# Nanobody substitutions against a bacterial DsrE family protein

Target, a DsrE family protein: MDGQHLHILWTNADPVVFDKMVLMYAVNSLVRGWWEKVTVILWGETSRLAAADPAVKERIVLAMEQGVKFSACITCAKELGVEQALRDMGLEVISWGPPLTELLKTRAPLLTV

Starting nanobody (numbered sequentially along the chain): QVQLVESGGGMVQPGGSLRLSCAASGFTFRRYNMAWVRRAPGKGPEWVSTIYVLFGWTYYADSVKGRFTISRDNAKNTLYLQMNSLKPEDTALYYCAREKAGRGKDALKNIDYWGQGTQVTVSS

Predicted structure:
């Protein structure tokens, strides 16, 4: 069951990497049925990119409407001053330390970008 | 209020072409996946084609692949279906349709709004 839920730990804040790799794979995965669920985890500079870049923000909102889940690490978001901006976009903002540890220990499907 | 208004249907001989249009209003067109569905005489609805947001991917029913092309113009809030090499079995009422978030294999279950349809008749 959880083997059909892909997590993408998205840390590379290059906008081309976001759009042409992370977003393209996440959206296509749902459209083509390669994965039942896809969660993109924002941790690091990607939280600031999502909050600050209008083009990136718009495409995240569209991807969420297509069913991709976006979730940011709360501690990182607070330290970067973007927590409220990410919540206002509709992103989940939670502590990711324990859930990421669980994904790693159980060898759940996890892609790091 | 969501409105989808199709046009461009008509009578055409086998092998001919038609271009259908769908004028959309009452919602933010560029944010929705859009589809064409048809209903042949005495038959239930048949999904024809979908065009997705974000990357513009298009998918087609096997019966029309290679002959039909779905497209959209977000600036004009208009969906199109170019139909080439038409066959008598393409005779149907063609509906413009809006799709909810496009998950799953059954495109018809994802449709939340339909137009009134435009009639396409292919006969000698």
């Amino acid at each position: 069951m959880d083997g059909q839920h892909l997590h993408i730990l998205w840390t590379n804040a290059d906008p081309v990497v976001f759009d042409k790799m992370v977003l393209m794979y996440a959206v296509n995965s749902l459209v083509r049925g390669w994965w039942e669920k896809v969660t993109v985890i924002l941790w690091g500079e990607t939280s600031r990119l999502a909050a600050a870049d209008p083009a990136v923000k718009e495409r995240i909102v569209l991807a969420m409407e297509q069913g991709v889940k976006f979730s940011a690490c709360i501690t990182c978001a607070k330290e970067l001053g973007v927590e409220q901006a990410l919540r206002d976009m509709g992103l989940e903002v939670i502590s990711w330390g324990p859930p990421l540890t669980e994904l790693l220990k159980t060898r759940a499907p996890l892609l790091t970008v | 209020q969501v409105q989808l208004v199709e046009s461009g249907g008509g009578m055409v001989q086998p092998g001919g072409s038609l271009r259908l249009s769908c004028a959309a209003s009452g919602f933010t067109f560029r944010r929705y996946n859009m589809a064409w569905v048809r209903r042949a005489p005495g038959k239930g609805p048949e999904w024809v084609s979908t065009i997705y947001v974000l990357f513009g991917w298009t998918y087609y029913a096997d019966s029309v692949k290679g002959r039909f092309t779905i497209s959209r113009d977000n600036a004009k809030n208009t969906l199109y279906l170019q139909m080439n090499s038409l066959k008598p079995e393409d005779t149907a009422l063609y509906y413009c349709a809006r799709e909810k978030a496009g998950r799953g294999k059954d495109a018809l279950k994802n449709i939340d709004y339909w137009g009134q349809g435009t009639q396409v008749t292919v006969s000698s």

All structures and binding effects described here were computed, and none was measured.

## Step 1. F55Y and G104L

F55Y in CDR2 and G104L in CDR3 were together predicted to stabilize the complex. Y55 kept phenylalanine's packing against target L23 and M24 and added hydrogen bonding to the backbone of target D19 and M24, which its hydroxyl made possible. L104 formed a backbone-to-backbone hydrogen bond with target V31, where glycine had made no lasting contact. Either gain may have helped, and the pair became the running best.

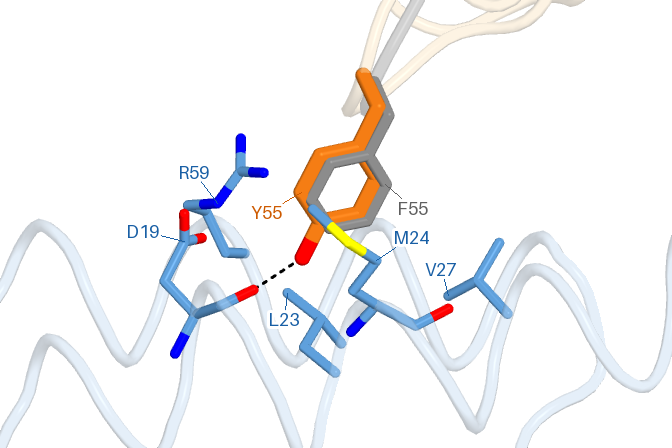
F55Y, with the old side chain in gray, the new one in orange and target D19, L23, M24, V27 and R59 in blue. Here and below, any dashes link polar atoms that lie close in one sampled model; some don't hold up in repeat predictions, and the text doesn't count them.

## Step 2. G102T and N110T

With G102T and N110T in CDR3, predicted binding was stronger, and both were carried forward. T102 only grazed target L30, V31 and Q66, and position 110 made no stable contact before or after. Elsewhere, binder Y52 and R103 gained contacts with target Q66, while binder L54 lost some of its own. The new side chains' contacts did not explain the gain.

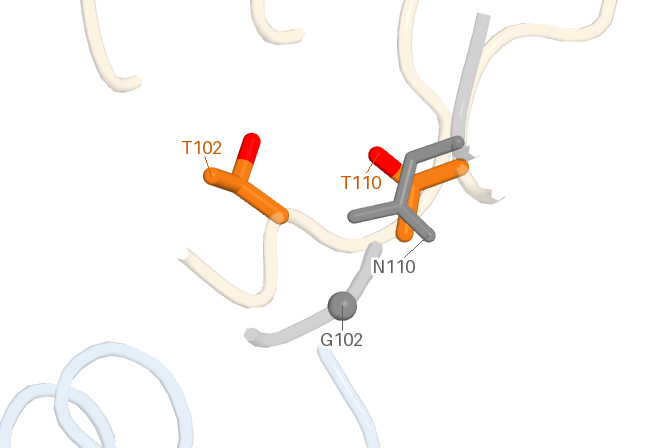
G102T and N110T, with no target residue near enough to be drawn.

## Step 3. R31W and T102R

R31W in CDR1 and T102R in CDR3 were predicted to destabilize the complex greatly and were discarded. W31 lay against target E58, V61 and L62, but arginine's salt bridge to target E65 was gone. R102 merely brushed target V31 and Q66. Aromatic packing may have been a poor exchange for a charge pair on this acidic stretch of helix.

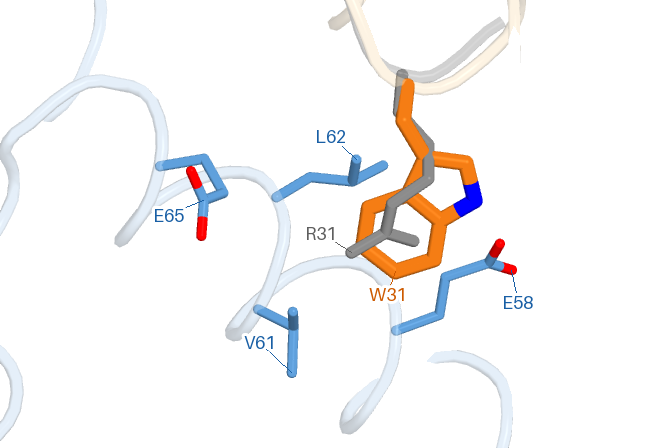
R31W beside target E58, V61, L62 and E65.

## Step 4. Y55L and K100Y

Y55L in CDR2 with K100Y in CDR3 weakened predicted binding, so the running best stood. L55 touched target D19 and R59 but gave up tyrosine's hydrogen bonds and its packing on target L23 and M24, plausibly for lack of a hydroxyl and a ring. Y100 lost the backbone hydrogen bond that lysine had made to target Q66.

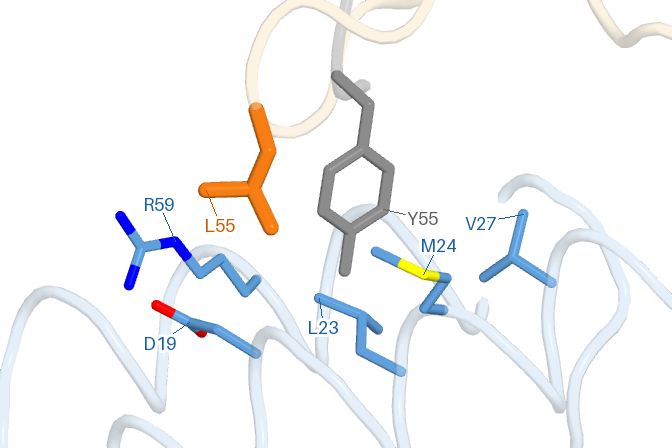
Y55L among target D19, L23, M24, V27 and R59.

## Step 5. R31Y and Y55F

Predicted binding was much weaker with R31Y and Y55F, and neither was kept. Y31 hydrogen-bonded to target E58 and stayed against L62, but could not replace the salt bridge to target E65. F55 preserved the ring's packing without the hydrogen bonds to the target backbone. Since packing survived at both sites, the lost polar interactions were the likelier cause.

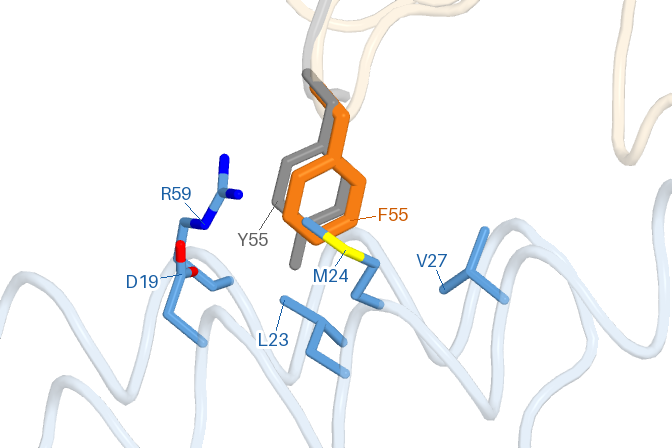
Y55F with target D19, L23, M24, V27 and R59.

## Step 6. N33S, Y52F and E99V

N33S in CDR1, Y52F in CDR2 and E99V in CDR3 strengthened predicted binding, and all entered the running best. S33 lost asparagine's hydrogen bond to target Q66, F52 covered target V27, V31 and Q66 as tyrosine had, and position 99 still had no persistent contact.

The gains appeared elsewhere. Binder R31 added a salt bridge to target E58, and binder T102 settled against target V31 and made a backbone hydrogen bond to Q66. The benefit may therefore have been indirect, through a shift in how the loops sat.

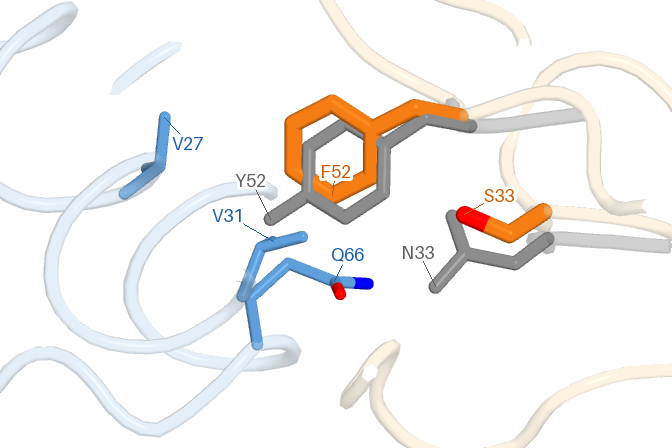
Y52F and N33S near target V27, V31 and Q66.

## Step 7. L54Q and K100H

L54Q in CDR2 and K100H in CDR3 were predicted to destabilize the complex severely and were dropped. Q54 hydrogen-bonded to target R59 and Q66, while H100 lost lysine's light contact with the target. Binder R31 also let go of target E58 and L62. Burying an amide costs its bonds to water, which the new hydrogen bonds may not have repaid.

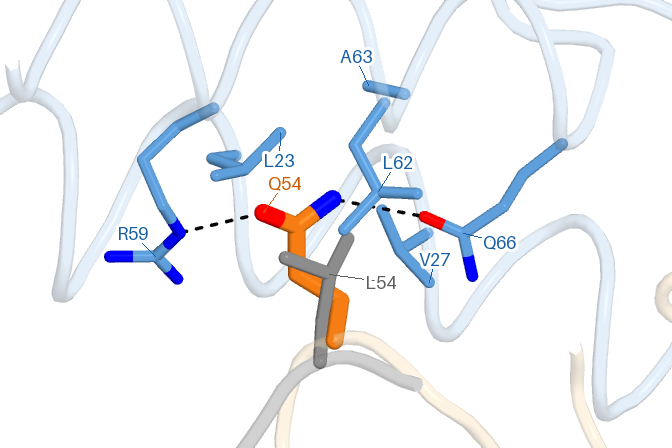
L54Q among target L23, V27, R59, L62, A63 and Q66.

## Step 8. Y55F and Y59D

The CDR2 pair Y55F and Y59D gave far weaker predicted binding and was set aside. F55 again lacked the hydrogen bonds to the backbone of target D19 and M24. Binder Y59 had rested on target V31 and R32, whereas the short aspartate held neither, despite a charge complementary to that arginine.

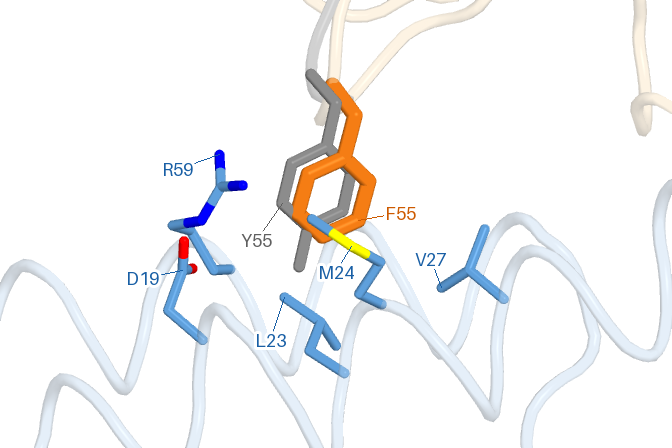
Y55F near target D19, L23, M24, V27 and R59.

## Step 9. F52Y, Y55E and Y59D

Combining F52Y, Y55E and Y59D in CDR2 made predicted binding much weaker, leaving the running best unchanged. The variant could not be placed reliably on the target, so its contacts were unknown. Acids had replaced the rings covering target L23, M24, V27 and V31, probably a poor match for that nonpolar surface.

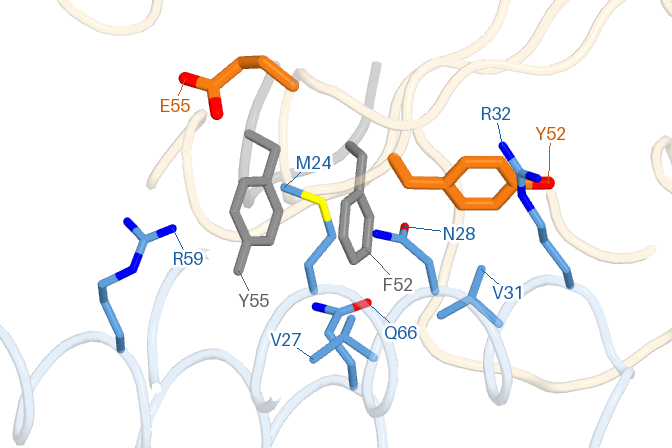
F52Y and Y55E with target M24, V27, N28, V31, R32, R59 and Q66.

## Step 10. R30S and T102G

R30S in CDR1 and T102G in CDR3 sharply weakened predicted binding and were not retained. Serine, short and neutral, lost the salt bridge to target E58. G102 kept the backbone hydrogen bond to target Q66, but threonine's additional bond to that residue and its packing on target V31 disappeared. Either loss could have mattered.

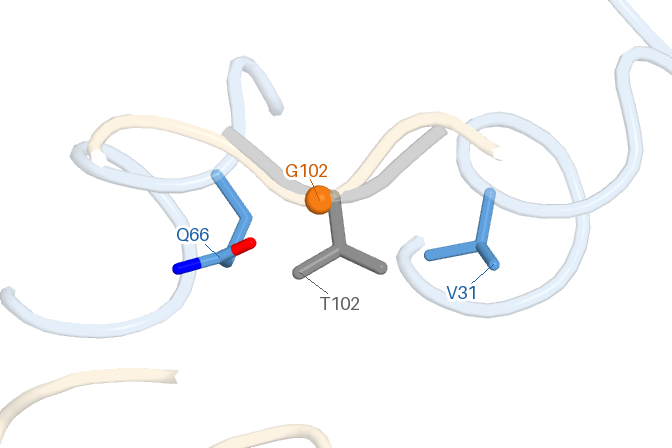
T102G beside target V31 and Q66.

## Step 11. R30E, R31W and L104I

R30E, R31W and L104I were predicted to destabilize the complex, and the running best remained. The CDR1 salt bridges to target E58 and E65 vanished, leaving W31 against target L62. In CDR3, I104 reproduced leucine's contacts with target V31. That pointed to the loss of positive charge in CDR1 as the more probable cause.

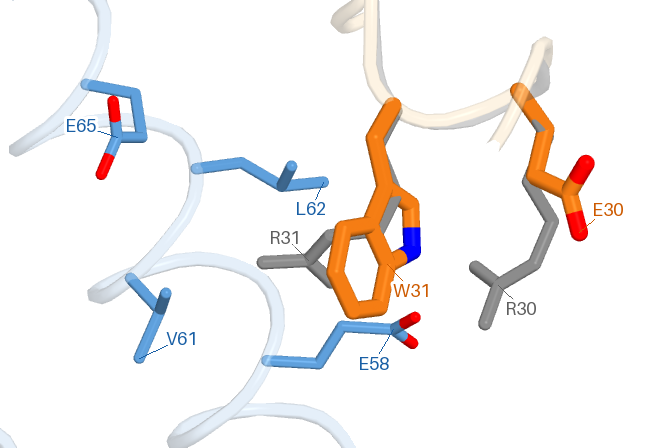
R31W and R30E near target E58, V61, L62 and E65.

## Step 12. R31K and T102E

With R31K and T102E, predicted binding was weaker, and both were left behind. K31 stayed against target L62 but, although positive, bridged neither target E58 nor E65. Arginine's broader, longer-reaching head may have been needed to span them. E102 kept its packing on target V31 and its backbone bond to Q66, but lost threonine's other hydrogen bond.

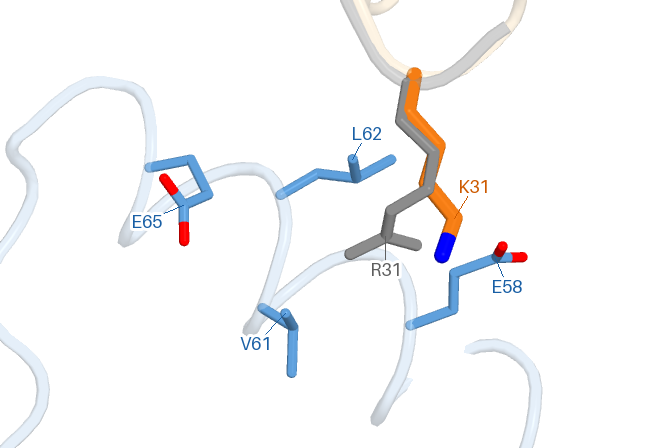
R31K with target E58, V61, L62 and E65.

## Step 13. R31Q, Y55F and R103Y

R31Q, Y55F and the CDR3 substitution R103Y brought a large predicted destabilization and were discarded. Y103 matched arginine's contacts with target L30 and the Q66 backbone. Neutral Q31 lost the salt bridges to target E58 and E65, and F55 lost its bonds to the target backbone, a combination of polar losses much like that in step 5.

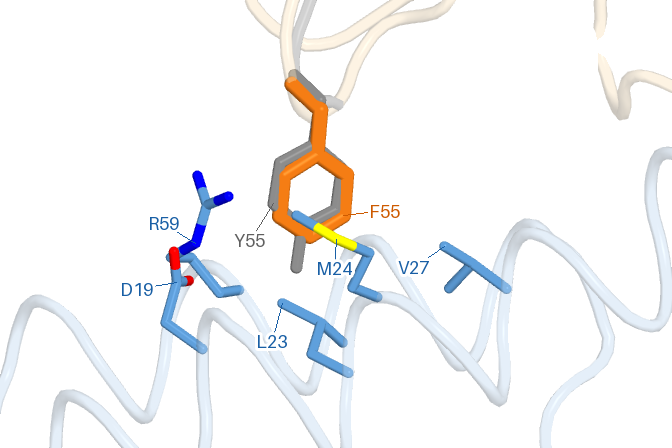
Y55F alongside target D19, L23, M24, V27 and R59.

## Step 14. Y59Q and R103V

Y59Q and R103V left predicted binding far weaker than that of the running best, which stayed in place. Q59 traded ring packing on target V31 and R32 for a hydrogen bond to the V31 backbone. V103 held neither target L30 nor Q66. Both smaller side chains seemed unable to cover the surface their predecessors had reached.

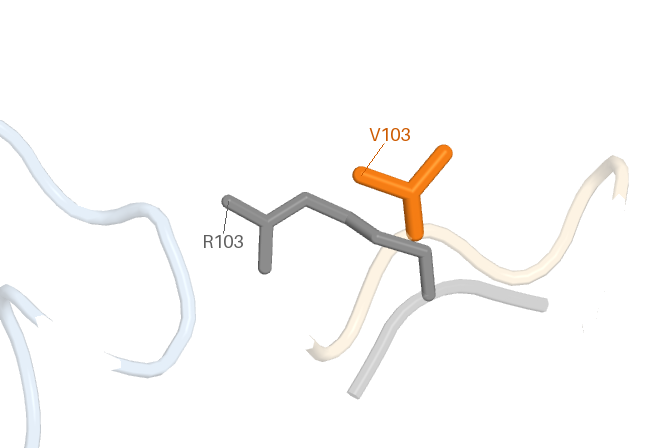
R103V, with the old binder laid onto the new pose and no target residue close enough to be drawn.

## Step 15. F52Y and Y59A

F52Y with Y59A was predicted to destabilize the complex strongly and was not adopted. Y52 retained target V31 but lost V27 and Q66, and alanine's methyl group did not replace the ring on target V31 and R32. Binder A101, T102 and R103 also lost contacts with target Q66, suggesting that changes in CDR2 had unsettled CDR3.

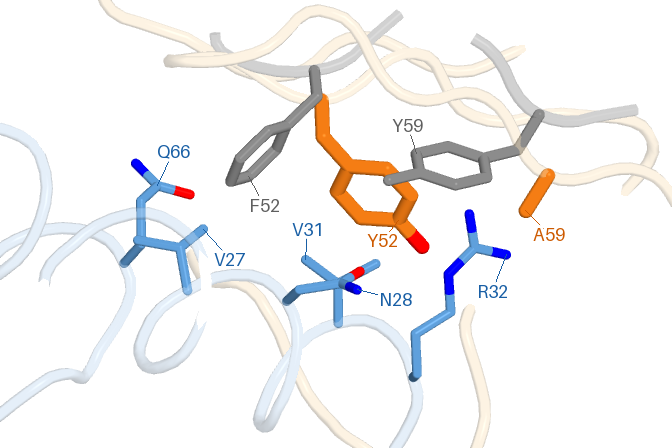
F52Y and Y59A among target V27, N28, V31, R32 and Q66.

## Step 16. K100D and T102G

The CDR3 substitutions K100D and T102G weakened predicted binding and were dropped. D100 skimmed target E65 and Q66 as lysine had, though it placed a negative charge near an acid. G102 again lost threonine's side-chain contacts with target V31 and Q66, consistent with a use for both its methyl and its hydroxyl. Binder R31 also lost its bridge to target E58.

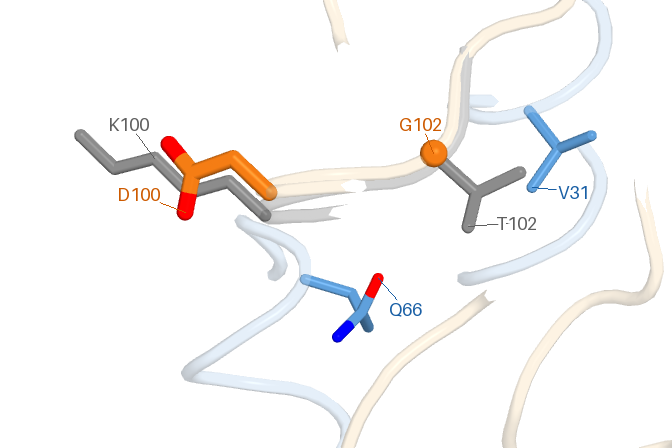
T102G and K100D near target V31 and Q66.

## Step 17. R31K, L54F and L104Q

Predicted binding fell steeply with R31K, L54F and L104Q, so none was carried forward. F54 spread over target L23, V27, R59, L62 and A63, where leucine had held only L62. Q104 kept its contacts with target V31 and added R32. K31 again lacked the salt bridges, and the wider packing apparently did not compensate.

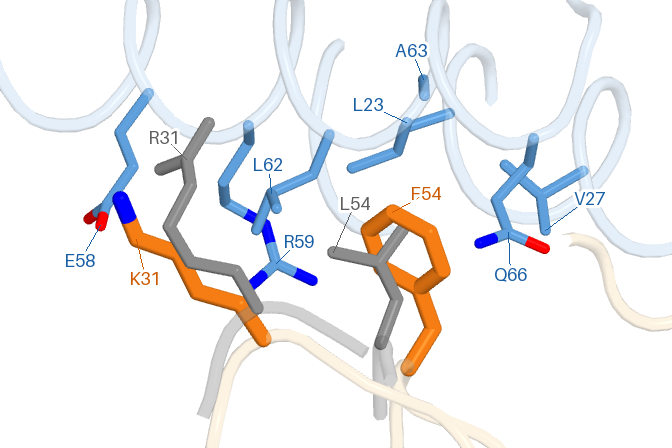
L54F and R31K with target L23, V27, E58, R59, L62, A63 and Q66.

## Step 18. V53I, L54Q and R103K

V53I and L54Q in CDR2, with R103K in CDR3, were predicted to destabilize the complex greatly, and the running best held. The original residues had contacted target Q66, L62 and L30. No dependable binding geometry emerged for the variant, so contacts could not explain the result.

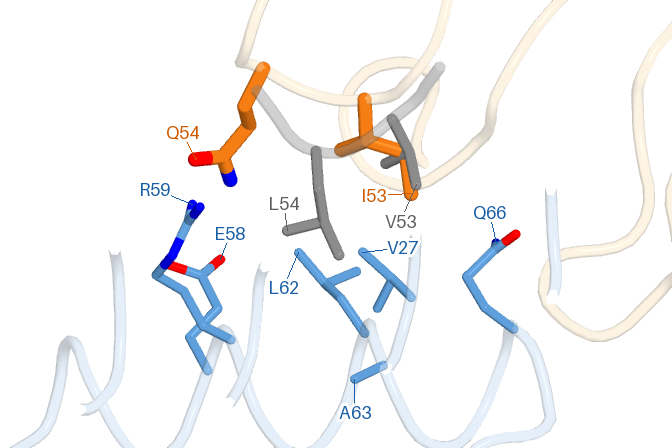
L54Q and V53I, with the variant laid onto the earlier design's pose beside target V27, E58, R59, L62, A63 and Q66.

## Step 19. L54F and R103Y

L54F and R103Y gave much weaker predicted binding and were not kept. F54 again packed broadly, while Y103 stayed on target L30 but lost the hydrogen bond to the Q66 backbone. Binder R31, V53 and Y55 lost contact with target E58, Q66 and L23, respectively. The larger ring at position 54 may have gained its contacts at its neighbours' expense.

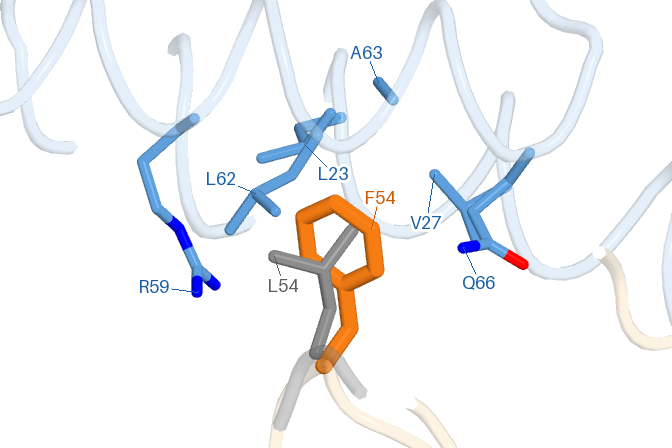
L54F among target L23, V27, R59, L62, A63 and Q66.

## The final design

The overall best was the design from step 6, carrying N33S, Y52F, F55Y, E99V, G102T, G104L and N110T. Its predicted binding was much stronger than that of the starting nanobody, and its interface was modelled with confidence.

Final sequence: QVQLVESGGGMVQPGGSLRLSCAASGFTFRRYSMAWVRRAPGKGPEWVSTIFVLYGWTYYADSVKGRFTISRDNAKNTLYLQMNSLKPEDTALYYCARVKATRLKDALKTIDYWGQGTQVTVSS

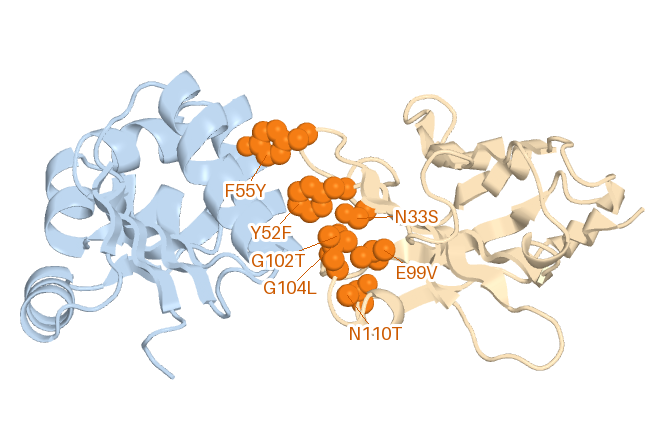
The whole final complex, with the target in pale blue, the binder in pale orange and side chains that differ from the start as orange spheres.

## What this target wants from a binder

Every step combined substitutions, so preferences at single positions remained inferences. In CDR1, the predictions favored arginines at binder positions 30 and 31, facing the acidic helix surface formed by target E58 and E65. Every variant that replaced either fared worse, even with lysine at 31.

In CDR2, they favored aromatic side chains over the largely nonpolar target surface from L23 to R32. Binder F52 lay on target V27 and V31, binder W57 on target M24, V27 and N28, and binder Y59 on target V31 and R32. Tyrosine suited position 55, where it could both pack and bond to the target backbone. The aliphatic binder residues V53 and L54 rested against target Q66 and L62.

In CDR3, they favored threonine at 102, linking target V31 and Q66, and arginine at 103, reaching target L30 and the Q66 backbone. Binder A101 packed against target Q66. Position 104 supplied a backbone hydrogen bond to target V31 that persisted with leucine, isoleucine or glutamine.

The predictions argued against removing the CDR1 charges, losing the hydroxyl at 55, shrinking 59 or 102, and placing glutamine or phenylalanine at 54. Extra contacts at a substituted position were a poor guide when established salt bridges and hydrogen bonds were lost alongside them.